# Side-chain changes in a nanobody against a PTS EIIA component

The target is the EIIA 2 component of a phosphoenolpyruvate-dependent sugar PTS family porter from Coriobacteriales.

Target sequence, possibly a single domain: MNAMAEVLKRENVQIVDACQDWKDAVHVAVQPLVDQGYVTAGYIDGIISNAEEYGPYFVIAPELALLHARPEQGVIRRQLAVSVVRAGIVFKEGAQPVHLLVTLAATDPDGHIEAMRTLATMFSDPASIRAIIDAKTPDEIYELFTRDI

Starting nanobody (VHH): QVQLVESGGGVVQPGRSLRLSCAASGSISIKFSMGWYRQAPGKQRELVASIAVKGGKTNYADSVKGRFTISRDNSKNTMYLQMNSLKPEDTAVYYCYALALAIDEDGWGVLGLYWGQGTQVTVSS

Modelled complex:
């Protein structure tokens, strides 16, 4: 039973060719959730501000960023978004490019922590990350995210 | 608020050994994995070794397999890298890291990759 299948929607999975810089990448990755009313535009600002203050904490594995902030920074409703950036994004000078951005919006502390555990566990296998990055279509990405637990 | 402090670096001759330590401290956190990266001058930071907190599975770069051993001491919240048969190619700044969820007083967590300050290892005759 994959908890991601109950939250992630096909329309919130995208592939883009490139972004201008890491801040643009955050905007691109989170904007679908802003447009659909799951988060405010302030959530984007919160993620960027946290990264400017603490460094890019959300880069949690090679090629993977998990974009998240506290719910009072702009979460309205629980949701996920997934963006693959073909060209990759460098969040810190000298670091490997990130190609996979997962956005998490959570409304309560227990749900927030459990989502973090699930994602950290799912992405503990580098092959899972690689398979998603190499996918050719958003539907393929959706299936990889929501398939068998 | 997760803080990592490396120690044990130095200058050694080829064929000798060093042991690096990484002590973790800070706010309430859940650790998923820890490990070591290194960065030689003019090169990108590369993974050297990692260890999963749950289950203890280790991974090593091909260039260090058989020579380096990663381990943890959970009771002291410390991770080690035993580096044997050192070569000039091992010269780099070594950084410990942890993938951890830092949980604050309200029970909210920030999942992130946390880094130490780095410790220099120089292998030269």
């Amino acid at each position: 039973m994959n908890a991601m299948a109950e939250v992630l929607k096909r329309e919130n999975v995208q592939i883009v060719d490139a972004c201008q810089d890491w801040k643009d990448a955050v905007h691109v990755a989170v904007q679908p959730l802003v447009d659909q009313g799951y988060v405010t535009a302030g959530y984007i600002d919160g993620i960027i501000s946290n990264a400017e203050e603490y460094g890019p904490y959300f880069v949690i594995a090679p090629e993977l960023a998990l974009l998240h902030a506290r719910p009072e920074q702009g979460v309205i409703r629980r949701q996920l978004a997934v963006s693959v950036v073909r060209a990759g994004i460098v969040f810190k000078e000298g670091a490997q490019p990130v190609h996979l951005l997962v956005t998490l919006a959570a409304t309560d502390p227990d749900g927030h922590i459990e989502a973090m555990r699930t994602l950290a566990t799912m992405f503990s296998d580098p092959a899972s990350i690689r398979a998603i990055i190499d996918a050719k279509t958003p539907d393929e990405i959706y299936e990889l995210f929501t398939r068998d637990i | 608020q997760v803080q990592l402090v490396e120690s044990g670096g130095g200058v050694v001759q080829p064929g000798r050994s060093l042991r690096l330590s990484c002590a973790a401290s800070g706010s309430i956190s859940i650790k998923f994995s820890m490990g070591w990266y290194r960065q030689a001058p003019g090169k990108q930071r590369e993974l050297v070794a990692s260890i999963a907190v749950k289950g203890g599975k280790t991974n090593y770069a091909d260039s260090v397999k058989g020579r380096f051993t990663i381990s943890r001491d959970n009771s002291k919240n410390t991770m080690y890298l035993q580096m044997n048969s050192l070569k000039p190619e091992d010269t780099a700044v070594y950084y410990c890291y942890a993938l951890a969820l830092a949980i604050d007083e309200d029970g909210w967590g920030v999942l992130g990759l946390y880094w130490g300050q780095g410790t220099q290892v120089t292998v030269s005759s």

Numbering runs sequentially along each chain and follows no antibody scheme. The target site combines loop residues, including Tyr57, Ile60, His68 and Arg70, with Leu66 on a strand and a helical face bearing His112, Ile113, Met116, Ala120 and Ser124. All structures and statements about binding here come from computation, not experiment.

## CDR3 and the helical face

Round 1 makes the change I103V in CDR3, where Ile103 only grazes target Ile113. Predicted affinity increases, and the variant becomes the current lead. Val103 packs against Ile113, perhaps because the shorter branch settles more easily beside the helix.

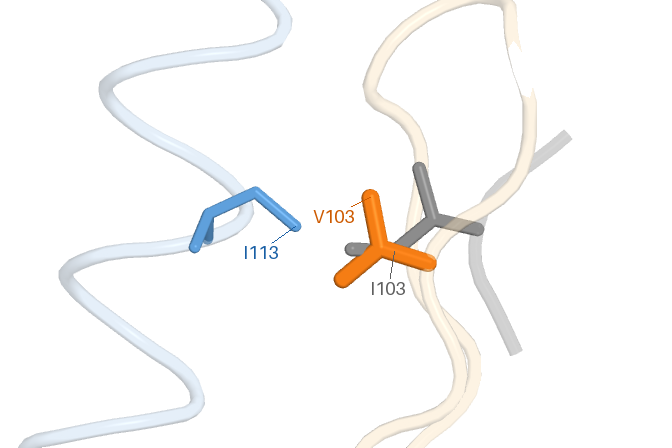
I103V beside target Ile113, with the old side chain gray, the new one orange and the target blue. Here and below, any dashes link polar atoms that lie close in one sampled model; some don't hold up in repeat predictions, and the text doesn't count them.

Round 2 combines S33D in CDR1 with L101H in CDR3. Ser33 rests on target Ser124, and Leu101 on target Ile113 and Met116. The pair is expected to hurt and is dropped. No reliable pose emerges; burying a charge or a polar ring could be costly, but neither change is tested alone.

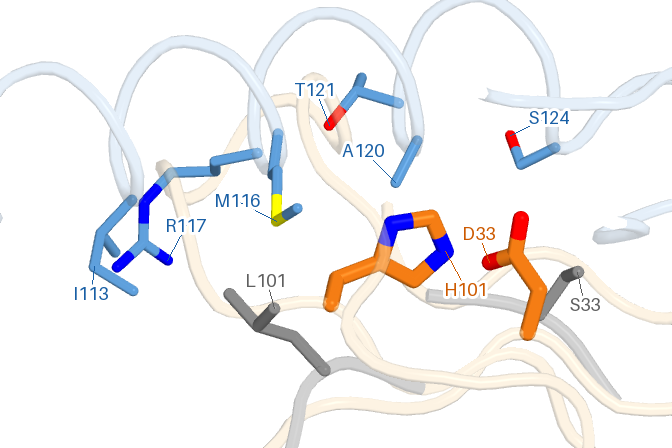
S33D and L101H overlaid on the earlier pose, near target Ile113, Met116 and Ser124.

## The hydrophobic patch and the Arg70 loop

Round 3 pairs D104E with L111D. Asp104 forms a salt bridge with target Arg70, while Leu111 lies against target Ile60, Leu66, Met116 and Ala120. Predicted affinity decreases, and the complex cannot be modelled with confidence. Glutamate preserves the charge at 104, so the likelier cause is a carboxylate forced against nonpolar side chains.

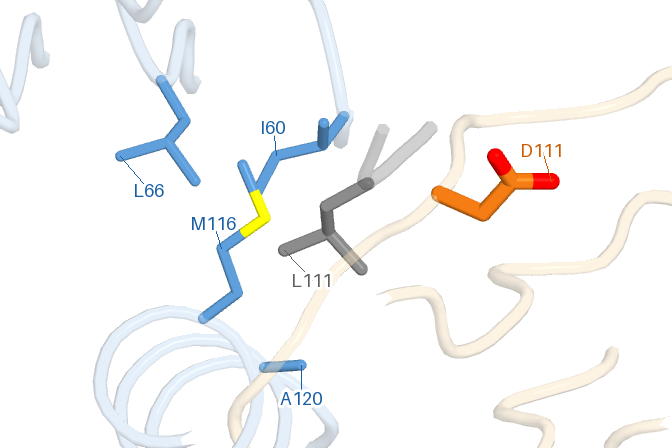
L111D overlaid on the earlier pose, among target Ile60, Leu66, Met116 and Ala120.

Round 4 tries S50F and L111F. Ser50 in CDR2 brushes target Pro126, and Leu111 occupies the same hydrophobic patch. Together they are expected to hurt. The binder's placement is uncertain, and either ring might crowd the interface.

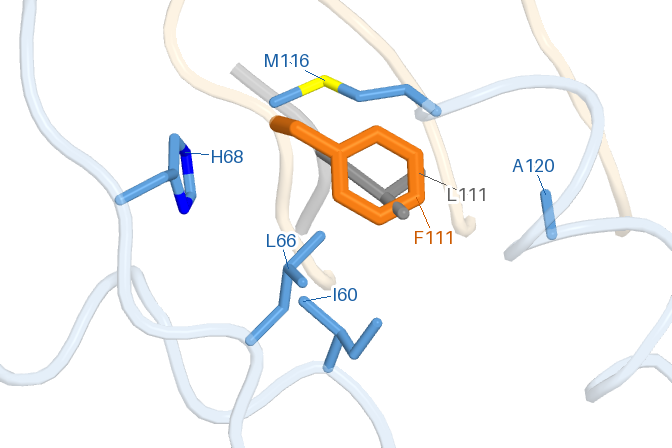
L111F among target Ile60, Leu66, His68, Met116 and Ala120.

Round 5 introduces L99I and W108F. Leu99 touches target Ile60 and Ala120, while Trp108 spans target Arg70, Pro71, Asp108, Pro109 and His112. Predicted affinity decreases. With no dependable pose, a smaller ring at 108 and altered branching at 99 both remain possible causes.

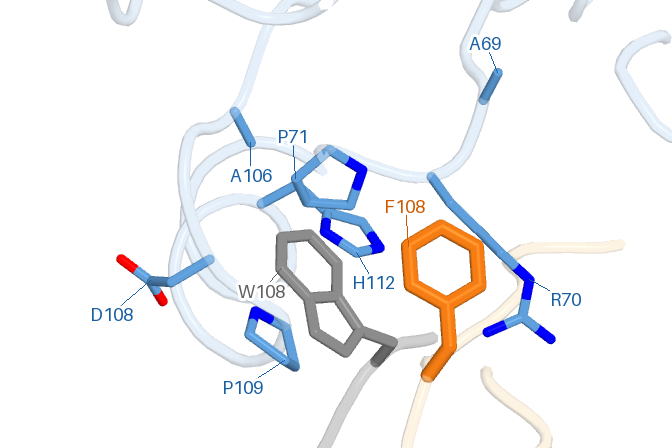
W108F near target Arg70, Pro71, Pro109 and His112.

Round 6 applies S33G and S50Q to the serines that meet target Ser124 and, faintly, Pro126. The combination is expected to hurt and yields no trustworthy pose. Glycine removes a contacting side chain and glutamine needs more room, either of which could matter.

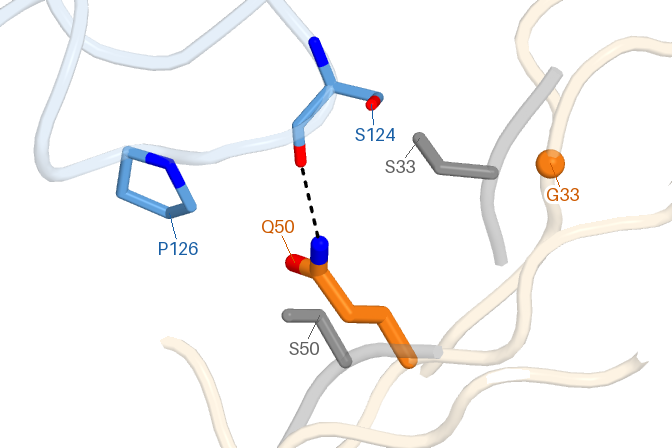
S33G and S50Q near target Ser124 and Pro126.

Round 7 repeats W108F, now with G109A. Trp108 lies between the target's Arg70 loop and His112, and the Gly109 backbone hydrogen-bonds to that histidine. Predicted affinity decreases, leaving the round 1 design as the current lead. The pose is unresolved. Phenylalanine at 108 is shared with round 5 and so is suspect, though alanine could also strain the loop.

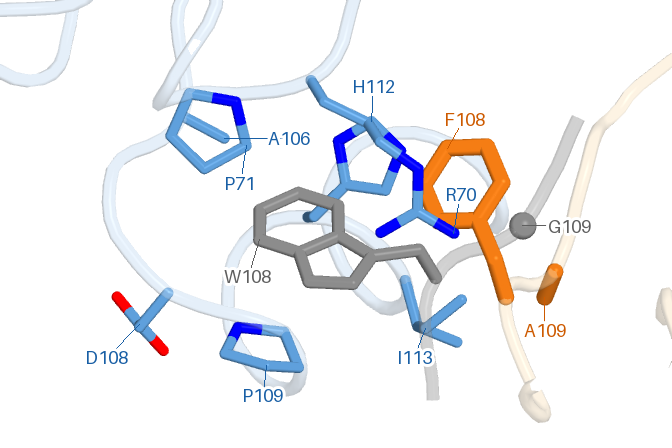
W108F and G109A overlaid on the earlier pose, near target Arg70, Pro109 and His112.

## The edges at Tyr57 and Ser124

Round 8 makes G112Y, at a CDR3 glycine that skims target Tyr57 and Ile60. The change is expected to help and is carried forward. Tyr112 packs against Tyr57, plausibly supplying surface that glycine lacks. Elsewhere, binder Ser50 gains a hydrogen bond to the target Ser124 backbone and binder Asn59 meets target Asp125, while Val103 loses its packing, so the benefit may not be purely local.

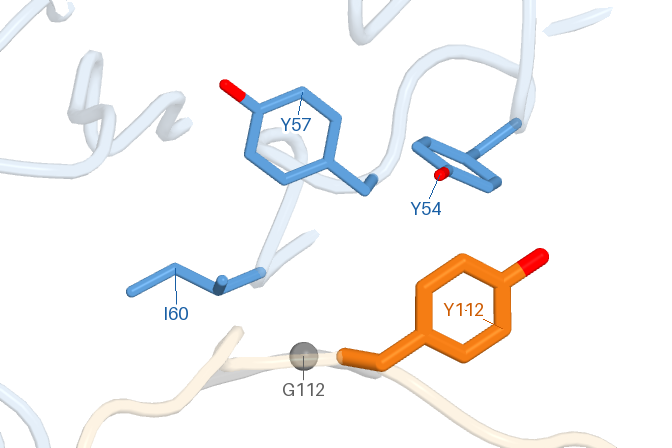
G112Y beside target Tyr54, Tyr57 and Ile60.

Round 9 combines N59P and L101D. Asn59 in CDR2 contacts target Asp125, and Leu101 covers target Ile113 and Met116. Predicted affinity is essentially unchanged, and the current lead stays. Pro59 touches target Asp125 and Pro126, whereas Asp101 hardly reaches the helix. Either Leu101 is dispensable or gains elsewhere offset its loss.

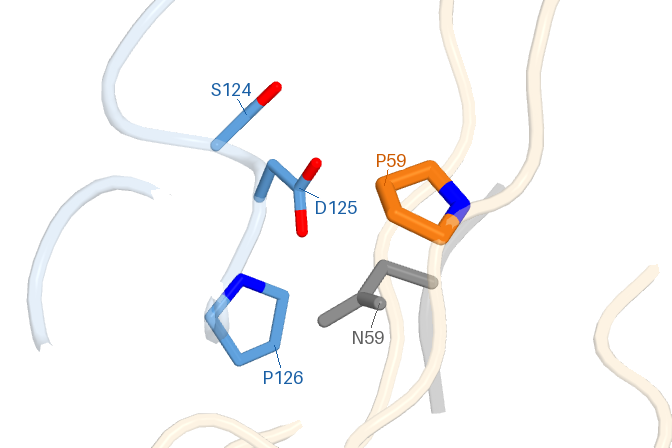
N59P beside target Ser124, Asp125 and Pro126.

Round 10 introduces S33V and G107L. Ser33 by now has no stable target contact, and Gly107 lightly touches target Pro109 and Ile113. Predicted affinity increases greatly, and both changes enter the current lead. Val33 packs against target Ala120 and Ser124, and Leu107 reaches target Asn50 and Tyr54. Binder Asn59 gains a hydrogen bond to Ser124, although Asp104 loses its salt bridge. Added nonpolar packing is a reasonable explanation, but this round cannot apportion the credit.

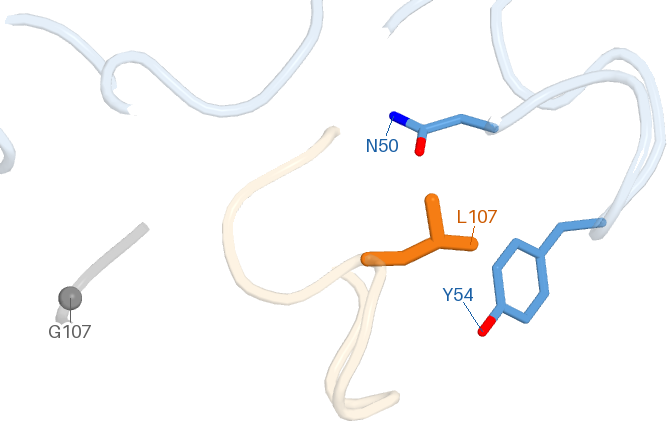
G107L near target Asn50 and Tyr54, with the old binder overlaid on the new pose.

## Around Ile60

Round 11 pairs N59K with L111Y. Asn59 hydrogen-bonds to target Ser124 and touches Asp125; Leu111 rests on target Ile60, its backbone hydrogen-bonded to His68. The pair is expected to hurt severely. No credible pose is found, so a lost hydrogen bond at 59 and an oversized ring at 111 are only candidate explanations.

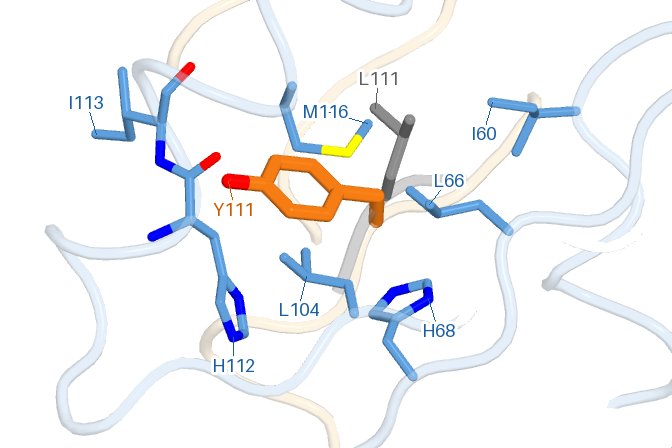
L111Y among target Ile60, Leu66, His68 and Met116.

Round 12 tests L111F alone, replacing the same leucine on target Ile60. Predicted affinity decreases sharply. Yet Phe111 keeps the backbone hydrogen bond and touches target Ile60, Leu66, His68, Met116 and Ala120. These contacts do not explain the loss; the rigid ring may fit only with strain.

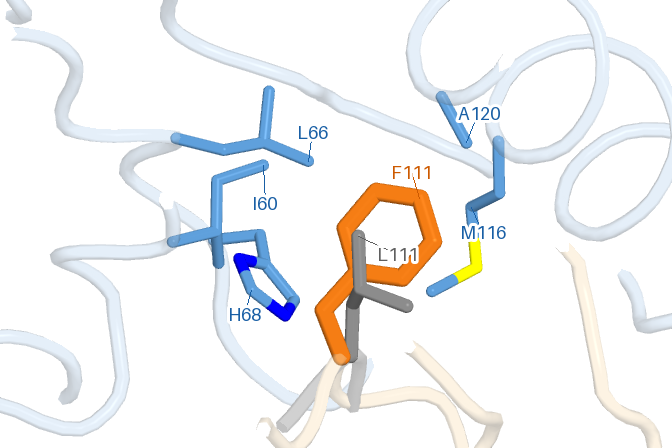
L111F against target Ile60, Leu66, His68, Met116 and Ala120.

Round 13 makes L99T at another CDR3 leucine lying on target Ile60. The change is expected to hurt, so the round 10 design remains the current lead. Thr99 only grazes target Ile60 and Ala120, suggesting that a shorter, more polar side chain covers this surface poorly.

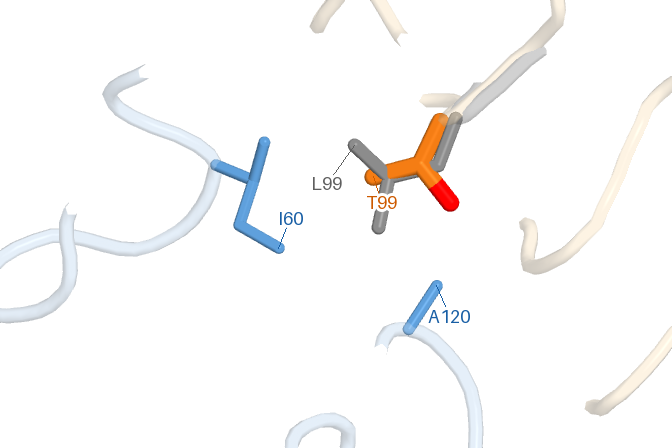
L99T beside target Ile60 and Ala120.

## CDR3 near Pro109

Round 14 combines the reversion L107G with Y112I. Leu107 contacts target Asn50 and Tyr54, and Tyr112 contacts target Tyr57. Predicted affinity increases, and both changes are kept. Gly107 makes only glancing contact with target Pro109 and Ile113, and Ile112 has no steady partner. The pose shifts, however: binder Arg45 gains a backbone hydrogen bond with target Gln96, binder Leu47 and Ser50 pack against target Ser124, and binder Asp106 no longer sits near the like-charged target Glu53. The benefit probably comes from this repositioning, which neither change can claim alone.

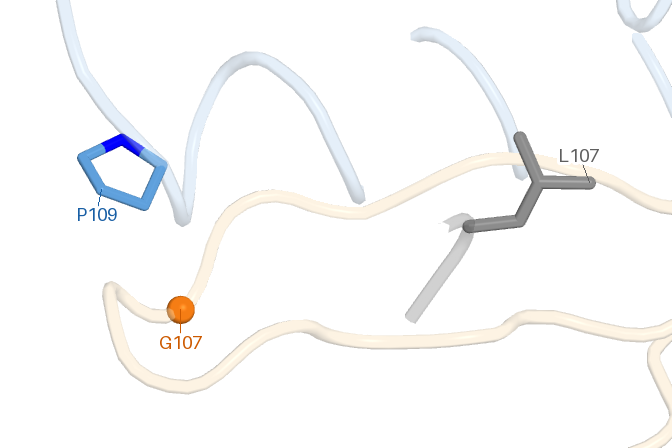
L107G near target Pro109, with the old binder overlaid on the new pose.

Round 15 makes W108Q. Trp108 packs against target Arg70, Pro71, Ala106, Asp108, Pro109 and His112, and hydrogen-bonds to that histidine. The change is expected to hurt greatly and is discarded. Gln108 retains only the packing on Arg70 and Pro109. Together with the phenylalanine variants, this suggests that the site favors the broad indole ring and its hydrogen-bond donor.

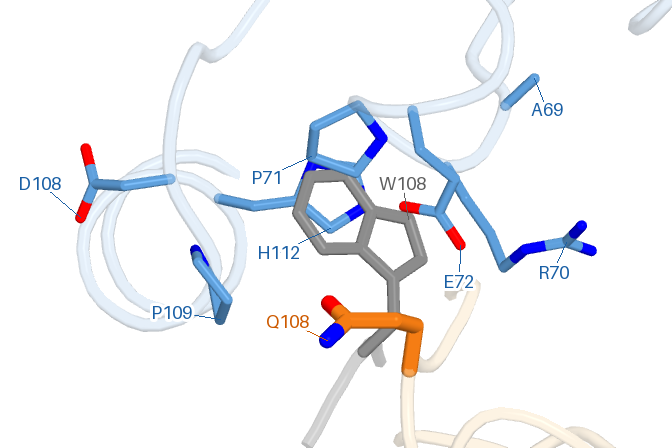
W108Q near target Arg70, Pro71, Pro109 and His112.

## The whole interface

The best design is that of round 14. It carries S33V, I103V and G112I relative to the start, its predicted affinity is far higher, and its interface is modelled with confidence.

Final sequence: QVQLVESGGGVVQPGRSLRLSCAASGSISIKFVMGWYRQAPGKQRELVASIAVKGGKTNYADSVKGRFTISRDNSKNTMYLQMNSLKPEDTAVYYCYALALAVDEDGWGVLILYWGQGTQVTVSS

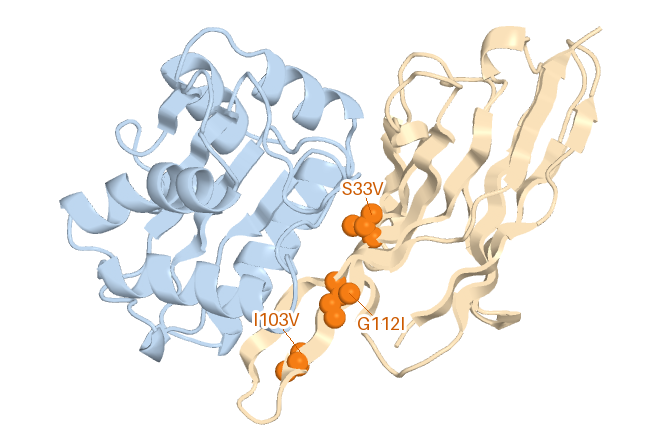
The final complex, with the target pale blue, the binder pale orange and side chains that differ from the start as orange spheres.

The predictions favor an interface carried by CDR3: tryptophan at 108 between target Arg70 and His112, and leucines at 99 and 111 on the patch around target Ile60. Single changes support each of these choices. Binder Gly109 adds a backbone hydrogen bond, and Asp104 and Asp106 form salt bridges with target Arg70, though their separate contributions are untested.

Along the helical face, the predictions favor small nonpolar side chains: valine at binder position 103 and probably at 33. Binder Ser50 and Asn59 suit the polar edge at target Ser124 and Asp125, while binder positions 101, 107 and 112 appear more permissive. The changes to avoid are a smaller residue at 108, a short polar one at 99, and an aromatic or probably an acidic one at 111, where touching more of the target does not ensure higher predicted affinity.